Editing a nanobody against a JAB1/MPN/MOV34 domain protein

The target is a JAB1/MPN/MOV34 metalloenzyme domain-containing protein from unclassified Chloroflexota.

Target sequence: MSPDSVQISQTAMRIMERQVREAAPLEACGLVGGPPGRGQLVLPVENAAASPTRFRMAPQGQLDALFSLERRGLELVAIYHSHPAGPVMPSATDLEEAAYPEAAYLIWAPDATGWSCRAFALREGQFQLVPLEVVG

Starting nanobody, numbered sequentially along the chain: QVQLQESGGGLVQAGGSLRLSCAASGSTSSIIFMGWYRQAPGKEREFVAGIFNNGIPIYADSVKGRFTISRDNDTVYLQMNSLKPEDTAVYYCAALPFDPVRGGLLKLYWGQGTQVTVSS

Folding the sequences together gives this model.
């Protein structure tokens, strides 16, 4: 059901990193889709919260992205968002508001050299760190 | 394997109200989005209203303020007030669950449709 690991293409990682960097200090968010088990298509979605500490995908943008994946026959591999003030860990609010129990969750946060990303899976009501493999 | 059972359509005079419901069965509890589309004769199917599994609703501009969508688990309701003849259409329930076999693949399901007719 929820993933044991997640693969994301190098191109998708760069696209997300650019978005989260450019949106800082506000949180950025979106979806990642692709063929089974590999995130390749980044679908950024406006953060309707417009906040440095919260995200809420704009509802129409979220729906458009989900339908785009469905029409293309692509999996929803991950949902992502950023924590511009860190940490690269999901918050209690992220857990409370998680709506995609079968997808991986990617959290971006700044570090000493730029931005880093970690992947999590929702299991038994808790986020658990899972391996993130960058491919391609 | 998701099956959508719609009810509540019918004939009503302009200014009246109807309440549509749609129950989904045969799925996991992870139906991300449920909603309503409509198709009038000679027109394309259009979005009416929908609601995510976290309770956030979306409405088409043409129905804002008149229609209210709500959701209880895998059942969605559409309260339609101040109905106009231009609301006459077949209303289709739609549901977007995760495919439990593939884990991440989204598959859109449709109901049979229920006729709403608003007479002037």
């Amino acid at each position: 059901m929820s993933p044991d690991s997640v693969q994301i293409s190098q191109t998708a990682m760069r696209i997300m990193e650019r978005q989260v960097r450019e949106a800082a200090p506000l949180e950025a968010c979106g979806l990642v889709g692709g063929p089974p088990g590999r995130g390749q298509l980044v679908l950024p979605v406006e953060n309707a919260a417009a906040s440095p500490t919260r995200f809420r995908m704009a509802p129409q943008g979220q729906l458009d992205a989900l339908f785009s994946l469905e029409r293309r026959g692509l999996e929803l591999v991950a949902i992502y968002h950023s924590h511009p003030a860190g940490p690269v860990m999901p918050s209690a609010t992220d857990l409370e508001e998680a709506a995609y129990p079968e997808a991986a969750y990617l959290i971006w946060a700044p570090d000493a050299t730029g931005w880093s990303c970690r992947a999590f899976a929702l299991r038994e009501g808790q986020f658990q760190l899972v391996p993130l493999e960058v491919v391609g | 394997q998701v099956q959508l059972q719609e009810s509540g359509g019918g004939l009503v005079q302009a200014g009246g109200s109807l309440r549509l419901s749609c129950a989904a069965s045969g799925s996991t509890s992870s139906i991300i989005f449920m909603g309503w589309y409509r198709q009038a004769p000679g027109k394309e199917r259009e979005f009416v209203a929908g609601i995510f599994n976290n309770g956030i609703p979306i409405y088409a501009d043409s129905v804002k303020g008149r229609f209210t969508i709500s959701r209880d688990n895998d059942t969605v309701y559409l309260q339609m007030n101040s109905l106009k003849p231009e609301d006459t259409a077949v209303y289709y329930c739609a549901a977007l669950p995760f495919d439990p076999v593939r884990g991440g693949l989204l598959k859109l399901y449709w109901g049979q449709g229920t006729q709403v007719t608003v007479s002037s």

All structures and outcomes here are computed rather than measured, so real binding may differ.

Q: What happens to binding when the binder carries L105R? This CDR3 leucine rests against the target's loop residues G73 and L74.

A: Binding is predicted to improve, and the variant becomes the incumbent. The arginine hydrogen-bonds to the backbone of target G73, and binder L106 gains contact with target L76. A long, positively charged side chain probably suits this spot beside the target's acidic E75.

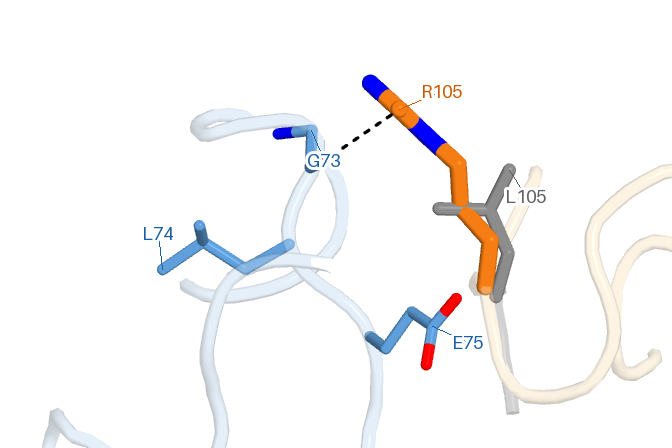
L105R, with the old side chain in gray, the new one in orange and target G73, L74 and E75 in blue. Each close-up shows one of several predicted models, with close polar atoms joined by dashes; some don't hold up in repeat predictions, and the text doesn't count them.

Q: Do F52Y and I58V push affinity up or down? Both CDR2 residues touch P59 and L63 on a target helix, and F52 also meets target Q62.

A: Sharply down, by prediction, so the incumbent stays. The binder cannot be placed reliably, leaving no contacts to interpret. The added hydroxyl or the shortened side chain might fit this largely nonpolar patch poorly.

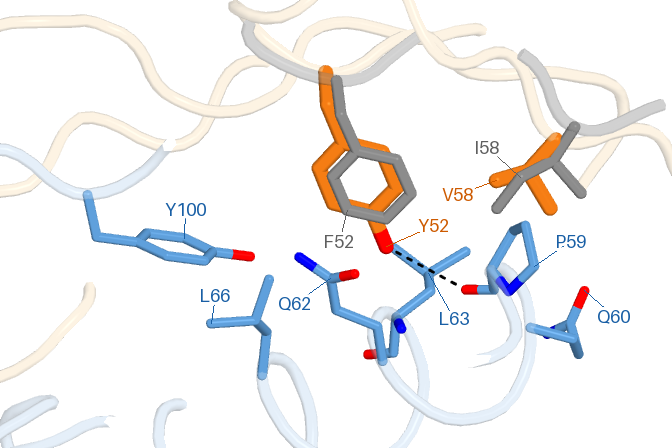
F52Y and I58V with target P59, Q60, Q62, L63, L66 and Y100.

Q: With I58F and G103P, is binding tightened or loosened? Binder I58 touches target P59 and L63, while G103 in CDR3 has no lasting contact.

A: Tightened, by the look of the prediction, and both edits are carried forward. F58 keeps both contacts and adds target Q60, while P103 only grazes target E75. Binder R105 gains contact with E75 too, though I56 leaves target P59 and L106 leaves target L69 and L76. The larger ring plausibly covers the helix better, but this variant alone cannot separate the edits.

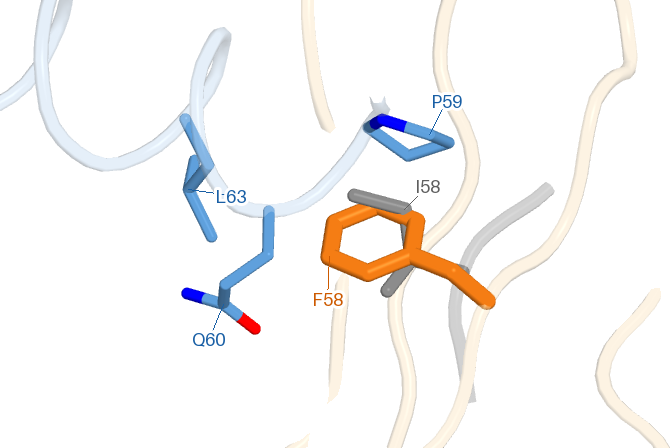
I58F with target P59, Q60 and L63.

Q: Do N54D in CDR2 and P97A in CDR3 disrupt association? Neither original residue consistently touches the target.

A: No, predicted association is promoted, and both edits join the incumbent. The new residues make no lasting contact either, and binder N53 loses its hydrogen bond to the backbone of target A99. The contacts do not explain the gain.

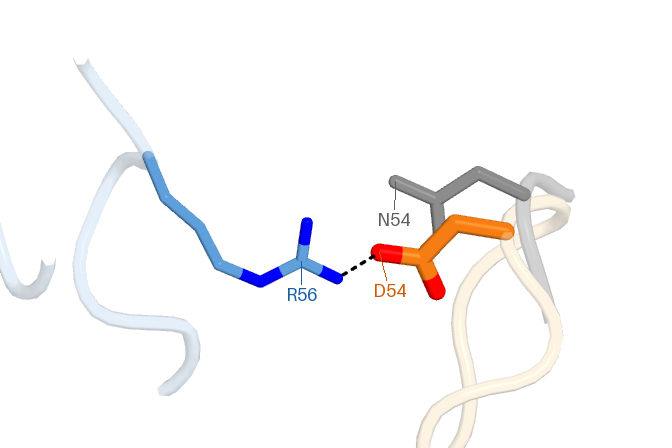
N54D with target R56.

Q: What happens to binding with G104A? This CDR3 glycine forms a backbone-to-backbone hydrogen bond with L76 in a target strand.

A: Binding is expected to stay level, so the glycine remains. Alanine keeps the bond and adds contact with target E75. A bond made through the backbone can apparently accommodate a small side chain.

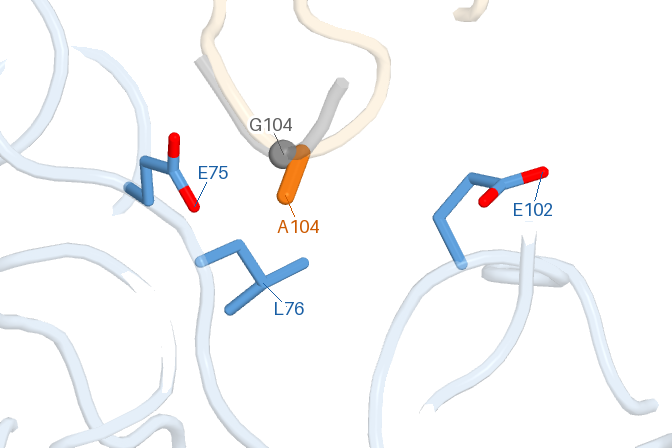
G104A with target E75, L76 and E102.

Q: Would you expect I56Y and F58V to push affinity up or down? In CDR2, I56 brushes target R56, and F58 covers target P59, Q60 and L63.

A: Down, according to the prediction, and neither edit is kept. Y56 lies against target R56 and P59, but V58 falls short of target L63. Contact with target L66 also passes from binder F52 to I32. Losing the ring at 58 may cost more than the tyrosine adds.

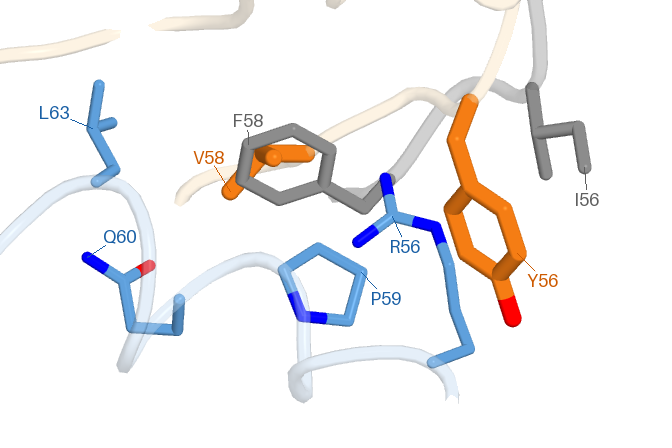
F58V and I56Y with target R56, P59, Q60 and L63.

Q: With F98Y and K107D in CDR3, is binding tightened or loosened? F98 sits against target L76 and Y100, while K107 just reaches target E70.

A: Seemingly neither, as modelled, and the incumbent stands. Y98 shifts to target P101 and E102, and D107 remains at the fringe of target E70. Binder L106 trades target L66 for L76, L96 leaves target F67, and R105 loses its hydrogen bond to target G73. The gains and losses may cancel.

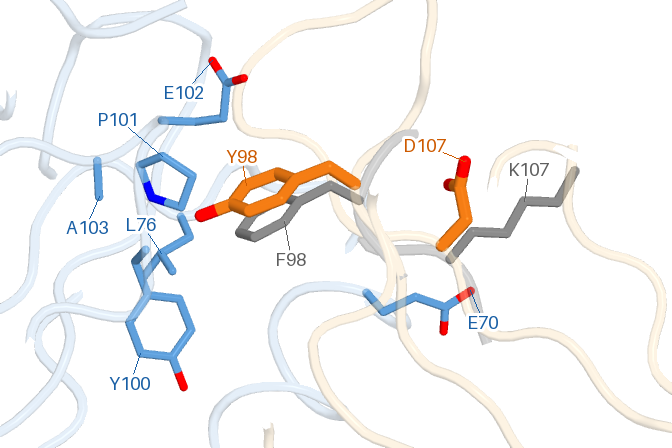
F98Y and K107D with target E70, L76, Y100, P101 and E102.

Q: Do F33M and R105S disrupt association? F33 in CDR1 touches target L63, while R105 hydrogen-bonds to target G73 and lies along target E75.

A: Yes, predicted association is severely disrupted, and both edits are dropped. M33 meets target F67 instead of L63, and S105 retains only a faint contact with target E75. Binder I32 takes over target L66 from F52, and N53 regains its bond to target A99. Losing the ring, the positive charge or both could be responsible.

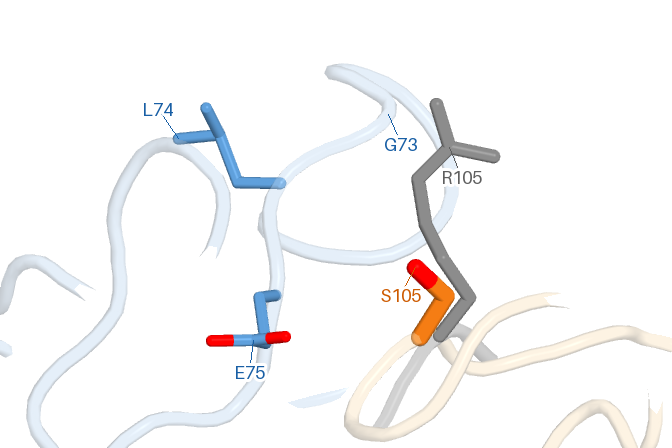
R105S with target G73, L74 and E75.

Q: What happens when the binder carries F33W and R105D? Again, F33 starts against target L63, and R105 against target G73 and E75.

A: Computed binding deteriorates greatly, so the incumbent holds. W33 reaches both target L63 and F67, and binder I32 gains target L66, but D105 puts a negative charge near target E75. Repulsion is a likely contributor, although the bulkier tryptophan may also fit badly.

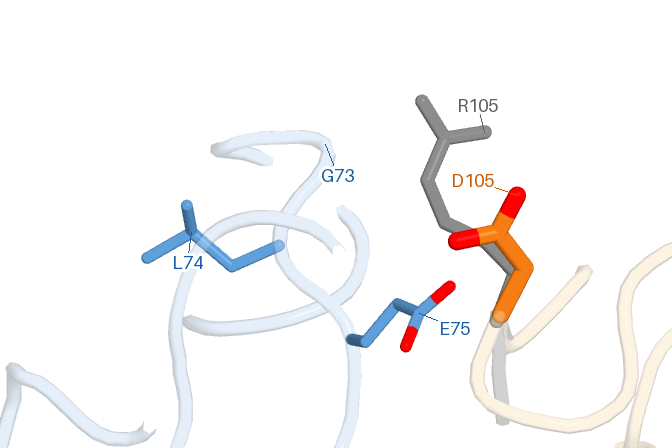
R105D with target G73, L74 and E75.

Q: Do F58H and L108I move affinity up or down? Binder F58 covers target P59, Q60 and L63. L108 in CDR3 touches target F67 and E70, and its backbone hydrogen-bonds to the latter.

A: Down, by prediction, and the variant is set aside. H58 gains a hydrogen bond to target Q60 but loses L63, while I108 keeps both neighbours without the backbone bond. The new polar contact apparently cannot make up for one or both losses.

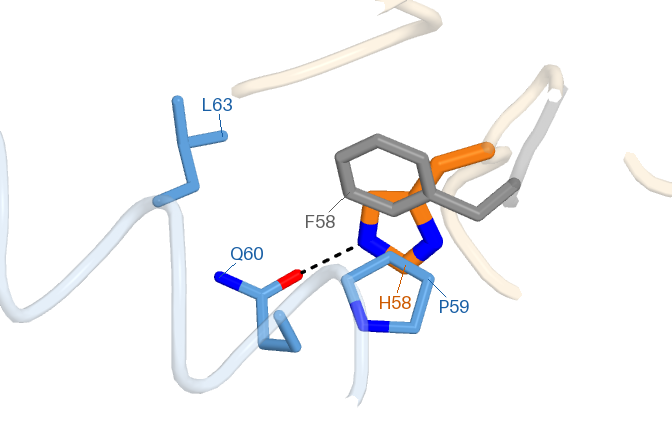
F58H with target P59, Q60 and L63.

Q: With F52L, is binding tightened or loosened? In the incumbent, this CDR2 ring spans target P59, Q62, L63 and L66.

A: Neither, in the prediction, so F52 stays. Leucine holds only target P59 and Q62, but binder I32 picks up target L66 and N53 bonds to the backbone of target A99. A smaller hydrophobic residue seems adequate, perhaps because its neighbours compensate.

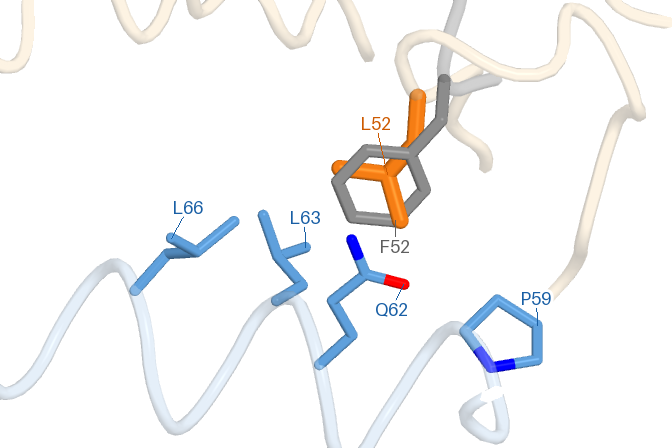
F52L with target P59, Q62, L63 and L66.

Q: Do F52S and G104V disrupt association? Binder F52 spans that same stretch of helix, and G104 pairs its backbone with that of target L76.

A: Yes, modelled association is badly disrupted, and the incumbent remains. S52 makes no lasting contact, although binder F33 extends to target Q62 and L66. V104 keeps the backbone bond and touches target E75 and E102, while binder R105 no longer rests against target G73. Lost hydrophobic cover on the helix is a plausible cause, but the valine cannot be excluded.

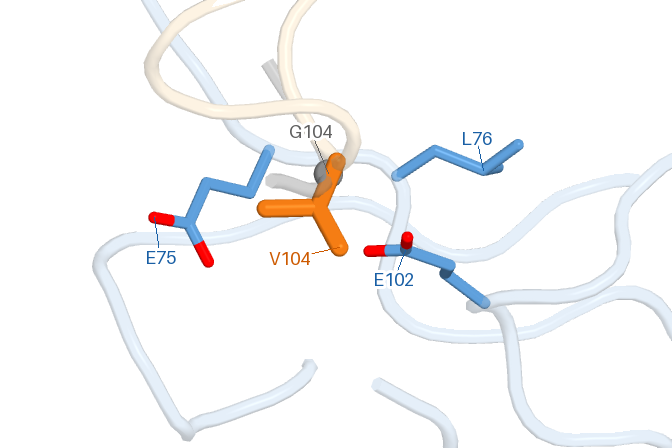
G104V with target E75, L76 and E102.

Q: What happens to binding with R105K alone? The binder's arginine touches target G73 and E75 and hydrogen-bonds to the backbone of the former.

A: Predicted binding stays level, and arginine is retained. Lysine loses the bond and only skims target E75. This suggests that positive charge matters more here than that particular hydrogen bond.

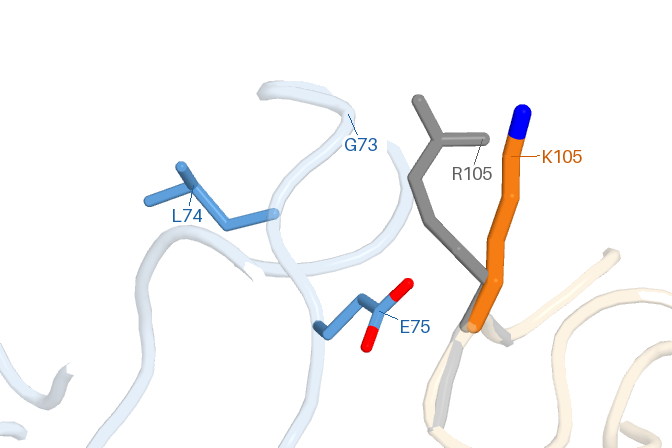
R105K with target G73, L74 and E75.

Q: In your view, does P103K push affinity up or down? This CDR3 proline lightly brushes target E75 and E102.

A: Neither direction, as computed, so the proline stays. Lysine settles against target E102 without evident benefit, perhaps because water weakens charge attraction at the edge of an interface.

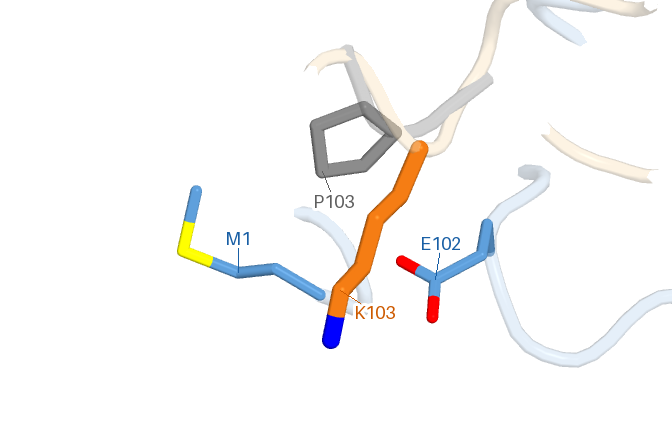
P103K with target M1 and E102.

Q: With P103G and R105K together, is binding tightened or loosened? Binder P103 grazes target E75 and E102, and R105 engages target G73 and E75.

A: Seemingly neither, by prediction, and the incumbent is unchanged. G103 just reaches target E102, K105 lies against target E75, and binder L106 gains target L69. Since R105K alone is also level, the proline appears dispensable, which points to I58F as the likelier source of their earlier joint gain.

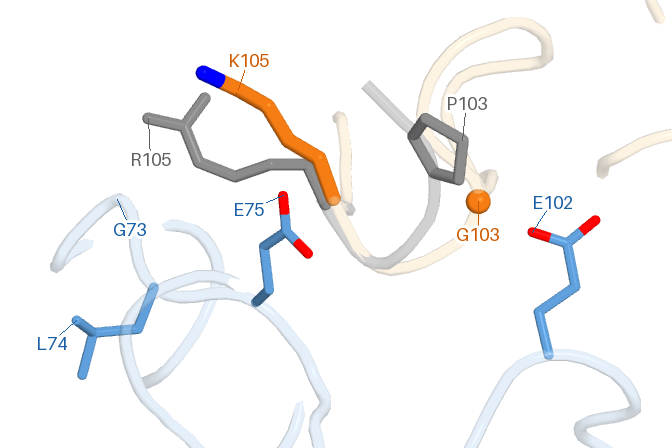
R105K and P103G with target G73, L74, E75 and E102.

Q: Do F33A and L106F disrupt association? Binder F33 touches target L63, and L106 in CDR3 touches target L66 and E70.

A: Yes, association is predicted to suffer heavily, and neither edit is kept. A33 loses hold of the target, while F106 meets target L66, L76 and Y100. Binder F47 gains target Q60, but L96 loses target E70 and F98 loses target L76. A gap at 33, crowding within CDR3 or both may account for this.

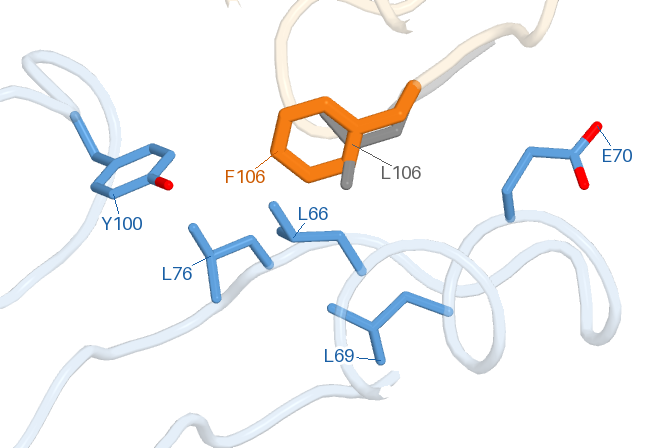
L106F with target L66, L69, E70, L76 and Y100.

The best design overall carries N54D, I58F, P97A, G103P and L105R. It is predicted to bind far better than the starting nanobody, with a confidently modelled interface.

Final sequence: QVQLQESGGGLVQAGGSLRLSCAASGSTSSIIFMGWYRQAPGKEREFVAGIFNDGIPFYADSVKGRFTISRDNDTVYLQMNSLKPEDTAVYYCAALAFDPVRPGRLKLYWGQGTQVTVSS

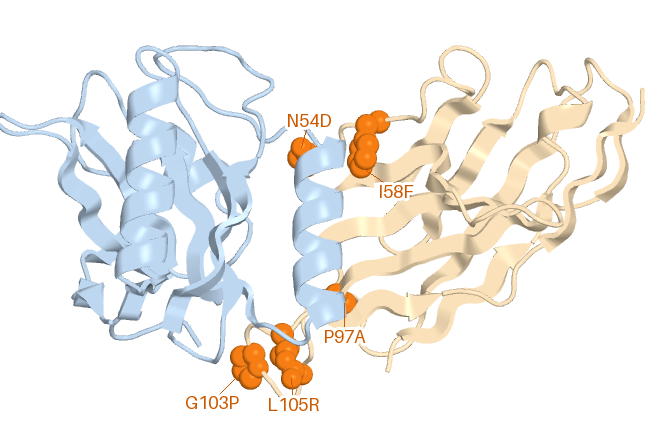
The final complex, with the target in pale blue, the binder in pale orange and side chains that differ from the start as orange spheres.

Q: What does this target want from a binder?

A: The predictions favor hydrophobic cover along the target helix from P59 to E70. Binder F33, F47, F52 and F58 surround target L63, while binder Y37, L96, L106 and L108 cover the stretch bearing target L66, F67 and E70. Phenylalanine fares best at binder position 58, and either phenylalanine or leucine serves at 52. Every variant replacing F33 fares far worse, though each carries a second edit.

Beside the helix, the predictions favor arginine or lysine at binder position 105, near target E75, and glycine or alanine at 104, whose backbone pairs with target L76. Binder I32 and F98 supply nonpolar contact with target Y100, while position 103 tolerates varied side chains. Binder D54 and A97 are favored as a pair, for reasons the contacts do not reveal.

The cautions all come from paired edits, so individual blame is uncertain. In the binder, the predictions disfavor serine or tyrosine at 52, valine or histidine at 58, serine or aspartate at 105, phenylalanine at 106, and a change at 108 that gives up the backbone hydrogen bond to target E70.